The target is a C40 family peptidase from Vibrionaceae, and the sequence below may be only one domain of it. Peptidases of this family are best known for cutting the peptide parts of bacterial cell walls.

Target sequence: MISFAKQYLGTRYVWGGITPKGFDCSGFIQYVYKHFDIYIPRTTASYTQLFDKSIPLKKAKVGDLIIFTGTNLKIRKPGHAGIITEVKPGILKFIHSSSSKKHFGVTETSYYQSGYPKRFLTVIQMPNPSKREP

The binder is a small helical protein of 93 residues.

Starting design: DKLEELIEKFDRAKESGDYNINKVFNEAFDVIFEKDEELDEDNEEFDRIYLEFLIFQDEVRYQVGGYYQVNAEEFYEVVKRIEEIIEKVLALQ

Backbone model:
């Protein structure tokens, strides 16, 4: 899963984008998981549907979905997300399509060295995808 | 004039009933980043306006629930706000 997702590093952010021609946040998430037959809702607003699978951040594994608020920190609703790519003591990285000025498109972010801890909502335990592809 | 060009594009969409907010946001991103390339790297006013734009983007996503074709009232409201933001961006020096 992660090696597949990393093929799209640098793909431009496109509002409403769901393909490698350009992705928005949830379009990228959906595209990656769909390749492995995993359903994700189209919009981050609908990610509350996944909250029954929430786990503590310290139990997060590579391939799990990390969910954040949008830009307004006072609104504690899903507004952004990423796929966890690395988990070690003191280290968490995730891949996402960002509309930030600095990284406009698919990028990998180091969680503890970013502003994302303030926006953290939950981690969703995702299915372990098959590594054998047709 | 980039603002006038953008307004004309949005007026054509209003006339044709093509209420696709994806196009509106993506046109806005293009104009904003073209202006950013003209400005100094540390433009605080640009950063504040861009934050305002991102907050509006979040608000719209919650309002429309991921549907890109909206009704006329929703489209006019989005376009009006985008034009106001773009005007602020284009006024920067």
């Amino acid at each position: 899963m992660i090696s597949f997702a990393k093929q799209y590093l640098g793909t431009r952010y496109v509002w409403g984008g769901i393909t490698p021609k350009g992705f928005d946040c949830s379009g990228f998430i959906q595209y990656v998981y769909k390749h492995f037959d995993i359903y994700i809702p189209r919009t981050t607003a609908s990610y509350t549907q996944l909250f029954d699978k929430s786990i503590p951040l310290k139990k997060a594994k590579v391939g799990d979905l990390i969910i954040f608020t949008g830009t307004n920190l006072k609104i504690r609703k899903p507004g952004h997300a990423g796929i966890i790519t690395e988990v070690k003591p003191g280290i968490l990285k995730f891949i996402h399509s960002s509309s930030s000025k600095k990284h406009f498109g698919v990028t990998e972010t180091s969680y503890y060295q970013s502003g994302y801890p303030k926006r953290f909502l939950t981690v969703i335990q995702m299915p372990n995808p098959s590594k054998r592809e047709p | 004039d980039k603002l006038e060009e953008l307004i004309e594009k949005f007026d054509r969409a209003k006339e044709s009933g093509d209420y696709n907010i994806n196009k509106v946001f993506n046109e806005a991103f293009d104009v904003i980043f073209e202006k950013d390339e003209e400005l100094d790297e540390d433009n605080e006013e640009f950063d504040r306006i861009y934050l305002e734009f991102l907050i509006f983007q979040d608000e719209v996503r919650y309002q429309v629930g991921g549907y890109y074709q909206v009704n006329a009232e929703e489209f006019y409201e989005v376009v009006k706000r985008i034009e106001e933001i773009i005007e602020k961006v284009l006024a920067l020096q």

Every structure here is computed, and each reported effect on binding comes from a calculation, not from an experiment.

The site is made mostly of target loops. One stretch runs from R12 to G16 and has W15 exposed in it. Beside it lie D24, R42 and T43, with T44 and A45 at the start of a helix. A second group of loops supplies G70, T71, N72, K77 and P78, and a third supplies S99, S100, K101 and F104. The surface is therefore mixed: aromatic rings at Y13, W15 and F104, positive charge at R12, K77 and K101, and small polar residues around T71.

The starting binder met this surface with its helices 2 and 3 and one loop residue. From helix 2, I21, N22, F25, N26 and F29 packed against W15, while D30 and D36 formed salt bridges with the target's R12 and K101. From helix 3, D47 also paired with K101, L51, L54 and I55 packed on T71, and Y62 packed on A45, K77 and P78. The binder's loop residue Y68 rested on W15 and G16.

Each trial changed the best design so far, called the parent. An edit was carried forward only if the new design was predicted to bind better than the parent.

## Trial 1: N26R

The edit replaced N26, in helix 2 of the binder, with arginine. N26 packed on the target's W15 and made an H-bond to that residue's backbone.

N26R probably impairs binding, and the predicted loss was large. The starting design remained the parent.

The model did not settle on a reliable placement for this variant, so no contacts can be read for R26. A likely reason is size and charge: arginine is much longer than asparagine and carries a positive charge, in a spot where a short, neutral side chain had fitted closely against W15.

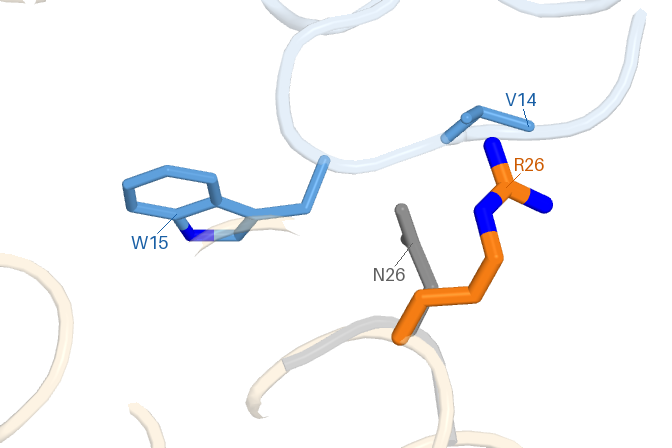
Trial 1, N26R, with the variant laid onto the parent's pose: old side chain gray, new one orange, target residues V14 and W15 blue. Each close-up shows one of several predicted models, with close polar atoms joined by dashes; the text follows the consensus of the predictions, so the two can differ.

## Trial 2: I21V

The edit shortened I21, near the start of the same binder helix, to valine. I21 packed on the target's W15.

In this model, I21V appears to leave the binder much better at binding the target. It was carried forward as the new parent.

V21 itself only grazed W15, so the predicted gain did not come from a stronger contact at the edited position. Changes appeared elsewhere in the binder: N22 gained an H-bond to the backbone of W15, Q57 moved its H-bond from W15 to Y13, and D58 now packed on T71. Against that, F29 no longer packed on W15, and R61 lost its H-bond to Y13. Valine's smaller size may have let the neighbors settle differently, but the contacts do not prove it.

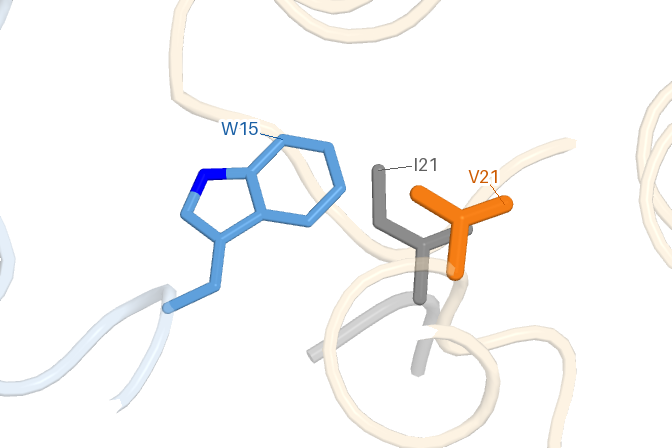
Trial 2, I21V: the old and new side chains near target residue W15.

## Trial 3: F33Y

The edit turned F33, in helix 2 of the binder, into tyrosine, which keeps the ring and adds a hydroxyl. F33 packed on the target's K101 and F104.

Note on F33Y: predicted binding goes down, and by a large margin. The parent was unchanged.

No trustworthy pose came out of the model, so it is unknown what Y33 would have touched. The one chemical difference is the added polar hydroxyl, which was probably poorly suited to a greasy contact with F104.

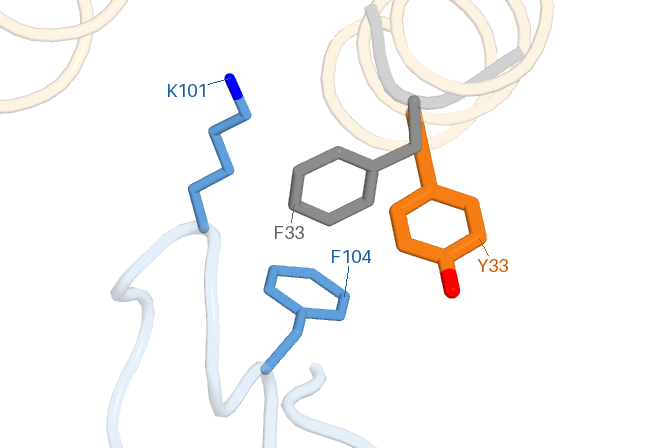
Trial 3, F33Y: the old and new side chains near target residues K101 and F104.

## Trial 4: D58E

The edit lengthened D58, in helix 3 of the binder, to glutamate, keeping the negative charge. In the parent, D58 packed on the target's G70 and T71 and made H-bonds to the backbones of T71 and N72.

As a result of D58E, predicted affinity toward the target is neither gained nor lost. The edit was not kept.

E58 still packed on G70 and still made an H-bond to the backbone of T71, but it lost the one to N72. Around it, the binder's R61 gained an H-bond to the backbone of G79 and Y62 packed on A45, while L54 stopped packing on T71 and Y62 gave up an H-bond to the backbone of K77. The retained charge is a plausible reason why the longer side chain was tolerated.

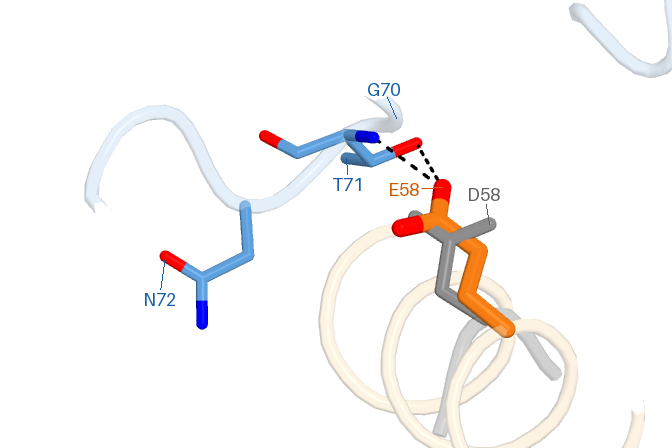
Trial 4, D58E: the old and new side chains near target residues G70, T71 and N72.

## Trial 5: I55W

The edit replaced I55, in helix 3 of the binder, with tryptophan. I55 packed on the target's T71 and N72.

Adding I55W to the binder should make binding much weaker, according to the prediction. The parent stayed in place.

W55 kept its packing on N72 but lost T71. Its neighbor D58 also stopped packing on T71 and lost its H-bond to the backbone of N72, gaining only an H-bond to T71 in exchange. Tryptophan is far larger than isoleucine, and its bulk probably disturbed a close fit around T71.

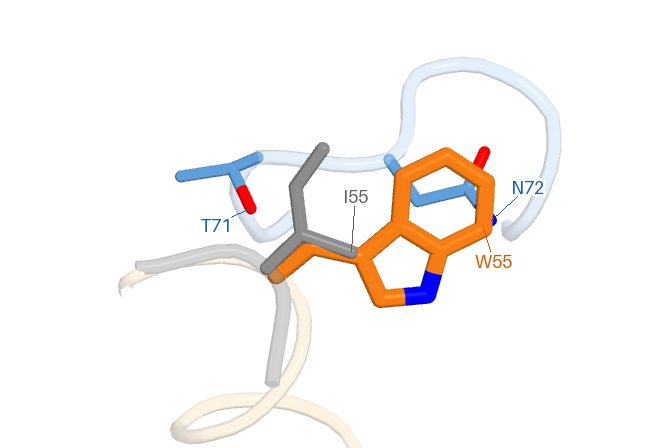
Trial 5, I55W: the old and new side chains near target residues T71 and N72.

## Trial 6: F46I

The edit replaced F46, in helix 3 of the binder, with isoleucine, which is still greasy but has no ring. F46 packed on the target's K101.

F46I was evaluated for its effect on binding to the target, and the predicted call is strongly unfavorable. The parent did not change.

The variant had no dependable modelled pose, so the contacts of I46 are unknown. The loss of the broad aromatic face against the lysine is a likely reason, since greasiness alone was preserved.

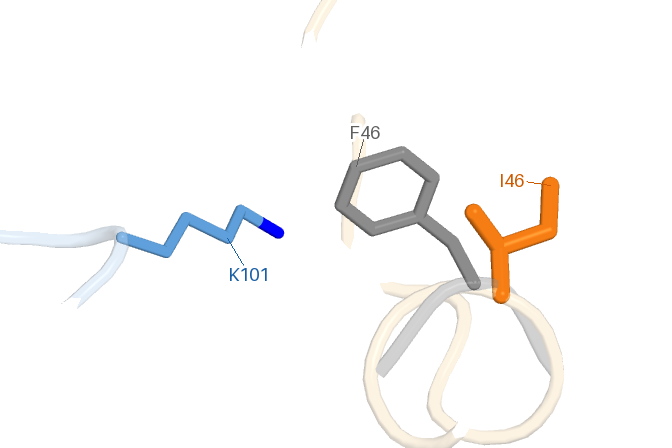
Trial 6, F46I, with the variant laid onto the parent's pose: the old and new side chains near target residue K101.

## Trial 7: L54N

The edit replaced L54, in helix 3 of the binder, with asparagine, close in size but polar. L54 packed on the target's T71.

L54N probably impairs binding, with a large predicted drop. The edit was dropped.

Here too the model failed to place the binder with confidence, which leaves nothing to read for N54. Swapping a greasy side chain for a polar one at a packing position probably cost the contact with T71.

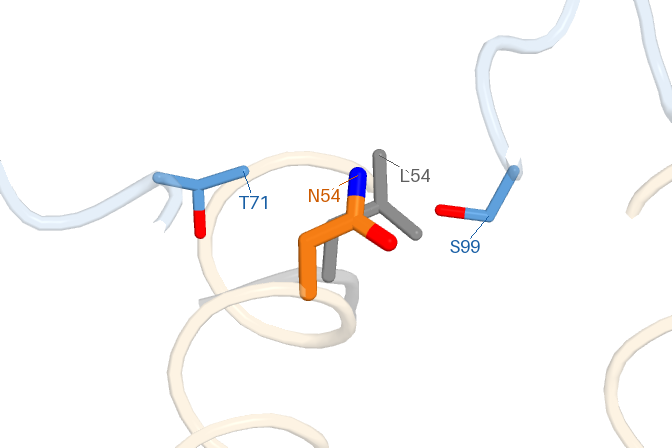
Trial 7, L54N: the old and new side chains near target residues T71 and S99.

## Trial 8: D58N

The edit returned to D58 and replaced it with asparagine, which has nearly the same shape but no charge. D58 packed on the target's G70 and T71 and made H-bonds to the backbones of T71 and N72.

In this model, D58N appears to leave the binder much worse at binding the target. The parent was kept.

N58 made only slight contact with G70, T71 and G79, and both H-bonds were gone. The binder's Y62 also lost its H-bond to the backbone of K77. Glutamate had held its own at this position, so the negative charge probably matters more here than the exact length of the side chain.

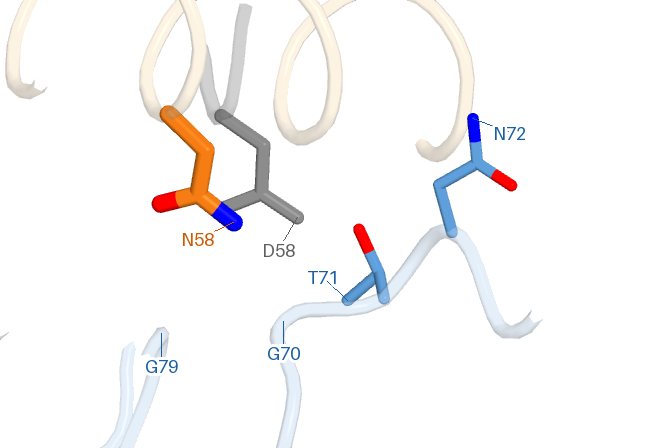
Trial 8, D58N: the old and new side chains near target residues G70, T71, N72 and G79.

## Trial 9: L54V

The edit trimmed L54 to valine, which is greasy but shorter. As before, L54 packed on the target's T71.

Note on L54V: predicted binding goes down, again by a lot. The parent carried on unchanged.

V54 made only faint contact with T71 and S99. D58 gained an H-bond to T71 and R61 one to the backbone of G79, but F29 lost its packing on Y13, and D58 lost both its packing on G70 and its H-bond to the backbone of N72. Valine is probably too short to fill the space that leucine did.

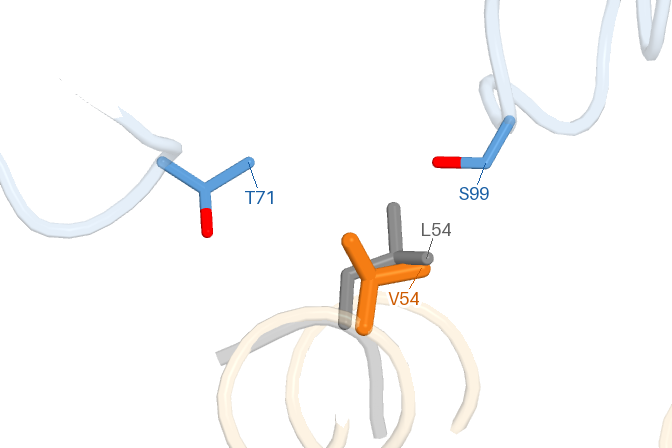
Trial 9, L54V: the old and new side chains near target residues T71 and S99.

## Trial 10: F33L

The edit returned to F33 and replaced it with leucine, which drops the ring but stays greasy. F33 packed on the target's K101 and F104.

As a result of F33L, predicted affinity toward the target is gained, by a clear step. The design with I21V + F33L became the parent.

L33 packed on the same two residues, K101 and F104, and the binder's Y50 newly packed on S100. Since tyrosine had fared badly here, the position seems to favor a purely greasy side chain, with no need for a ring.

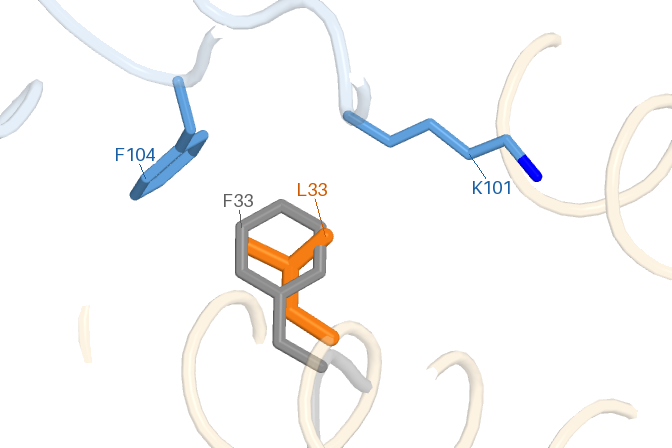
Trial 10, F33L: the old and new side chains near target residues K101 and F104.

## Trial 11: R61G

The edit cut R61, in helix 3 of the binder, back to glycine, removing the whole side chain. In the parent, R61 packed on the target's W15.

Adding R61G to the binder should make binding tighter, by a clear predicted margin. The parent now held I21V + F33L + R61G.

G61 had little more than a passing touch with W15. Elsewhere, L51 packed on T71 and Y62 on A45, while F29 lost S99, D58 lost its packing on G70, and Y68 lost an H-bond to R42. These gains and losses do not clearly explain the result. Glycine usually loosens a helix, which makes the prediction more surprising.

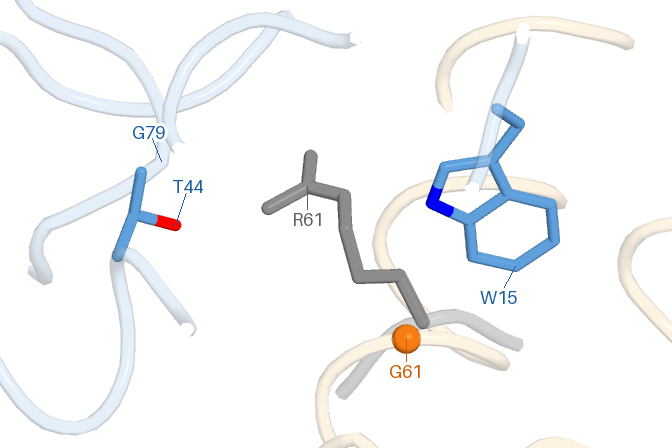
Trial 11, R61G: the old and new side chains near target residues W15, T44 and G79.

## Trial 12: D36A

The edit replaced D36, in helix 2 of the binder, with alanine. D36 packed on the target's K101 and formed a salt bridge with it.

D36A was evaluated for its effect on binding to the target, and the predicted call is unfavorable by a wide margin. The parent was retained.

The model gave no reliable pose to inspect. Alanine has no charge and cannot form the salt bridge, which is the probable reason for the loss.

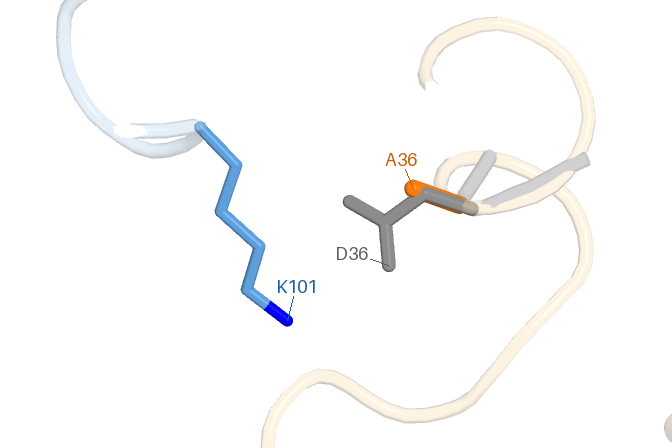
Trial 12, D36A, with the variant laid onto the parent's pose: the old and new side chains near target residue K101.

## Trial 13: F25M

The edit replaced F25, in helix 2 of the binder, with methionine, which is greasy and flexible but not aromatic. F25 packed on the target's W15.

F25M probably impairs binding, and the predicted effect was large. The edit went no further.

M25 still packed on W15, and V21 and F29 joined it there. However, N22 lost its H-bond to the backbone of W15, and Y68 no longer packed on W15. The missing aromatic ring may be the reason, as greasy contact alone did not hold the arrangement together.

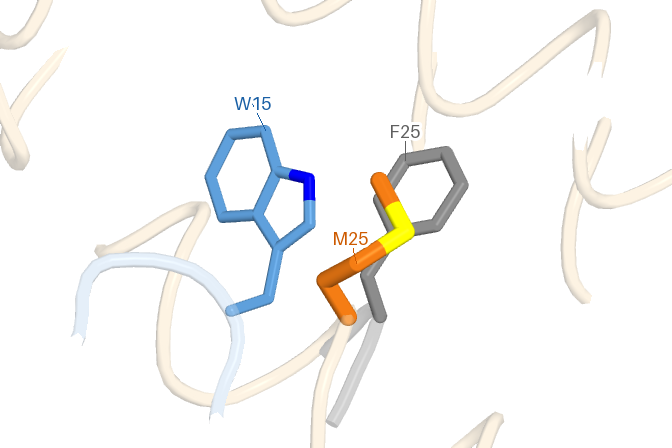
Trial 13, F25M: the old and new side chains near target residue W15.

## Trial 14: F29Y

The edit added a hydroxyl to F29, in helix 2 of the binder, making it tyrosine. F29 packed on the target's Y13 and F104.

In this model, F29Y appears to leave the binder no better or worse at binding the target. The parent stood.

Y29 kept both contacts and also packed on S99. In the same model, N22 lost its H-bond to the backbone of W15, and Y50 lost its packing on S100. Keeping the aromatic ring probably preserved most of what F29 did.

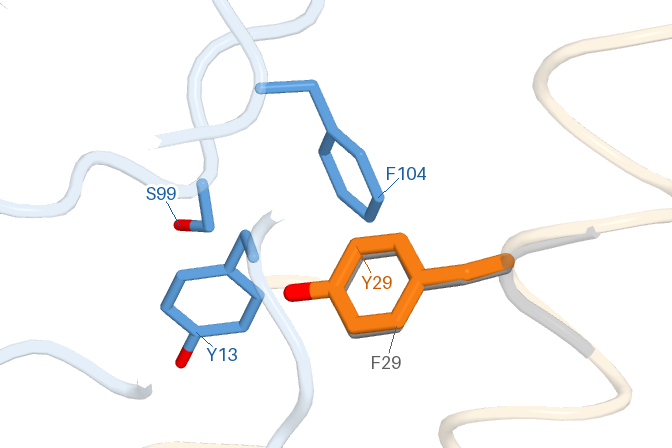
Trial 14, F29Y: the old and new side chains near target residues Y13, S99 and F104.

## Trial 15: F25Q

The edit returned to F25 and replaced it with glutamine, which is polar and has no ring. F25 packed on the target's W15.

Note on F25Q: predicted binding goes down sharply. The parent was left as it was.

Q25 still packed on W15, but N22 and Y68 lost the same contacts with W15 as they had with methionine, and Q57 lost its H-bond to Y13 as well. Both replacements removed the ring, which fits a need for an aromatic side chain here.

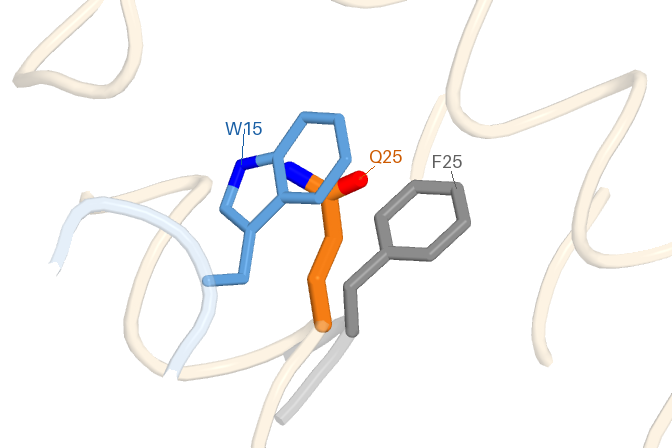
Trial 15, F25Q: the old and new side chains near target residue W15.

## Trial 16: G65H

The edit placed histidine at G65, in a loop of the binder. G65 had only marginal contact with the target's T43.

As a result of G65H, predicted affinity toward the target is neither gained nor lost. The edit was not taken up.

H65 brushed against T43 and A45 without packing firmly on either. A larger side chain that finds no firm contact would be expected to change little.

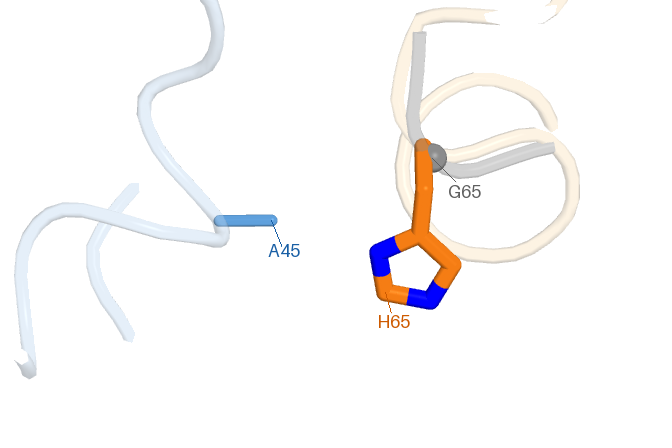
Trial 16, G65H: the old and new side chains near target residue A45.

## The best design

The best design carried I21V + F33L + R61G and was predicted to bind far better than the start.

Best design: DKLEELIEKFDRAKESGDYNVNKVFNEAFDVILEKDEELDEDNEEFDRIYLEFLIFQDEVGYQVGGYYQVNAEEFYEVVKRIEEIIEKVLALQ

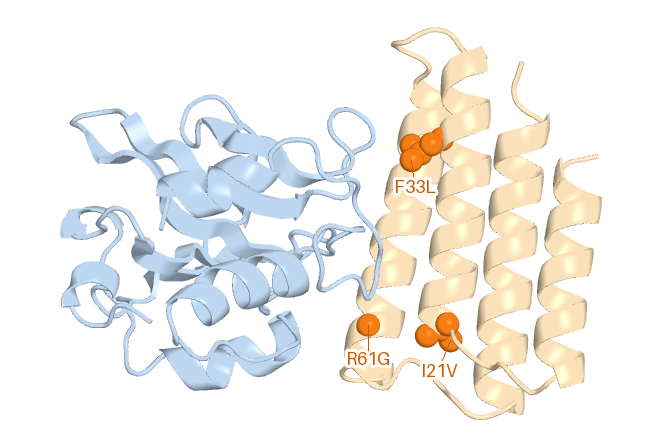
The whole complex, target pale blue and binder pale orange, with the side chains that differ from the start shown as orange spheres.

## What this target wants from a binder

The predictions favor an aromatic side chain at F25, against the target's W15: methionine and glutamine both fared much worse. N26 is best left short and neutral, as far as one arginine trial can show. At position 21, valine was preferred to isoleucine, although the reason lies outside its own contacts.

Around the target's K101 and F104, the predictions favor a greasy side chain without a hydroxyl at position 33, with leucine ahead of phenylalanine. F46 should keep its ring, and D36 its negative charge opposite K101. Position 29 accepts either phenylalanine or tyrosine.

Against T71, L54 appears to need both the greasiness and the full length of leucine, and I55 should not grow to tryptophan. Position 58 wants an acid, either aspartate or glutamate. Glycine was preferred to arginine at position 61, for reasons that remain unclear, and the loop at position 65 offers little either way.

The things to avoid are lost charge at D36 or D58, polar groups at positions 33 and 54, and extra bulk at positions 26 and 55. D30, D47, Y50 and Y62 also make contacts in the best design, but they were never varied, so their importance is untested even in the model.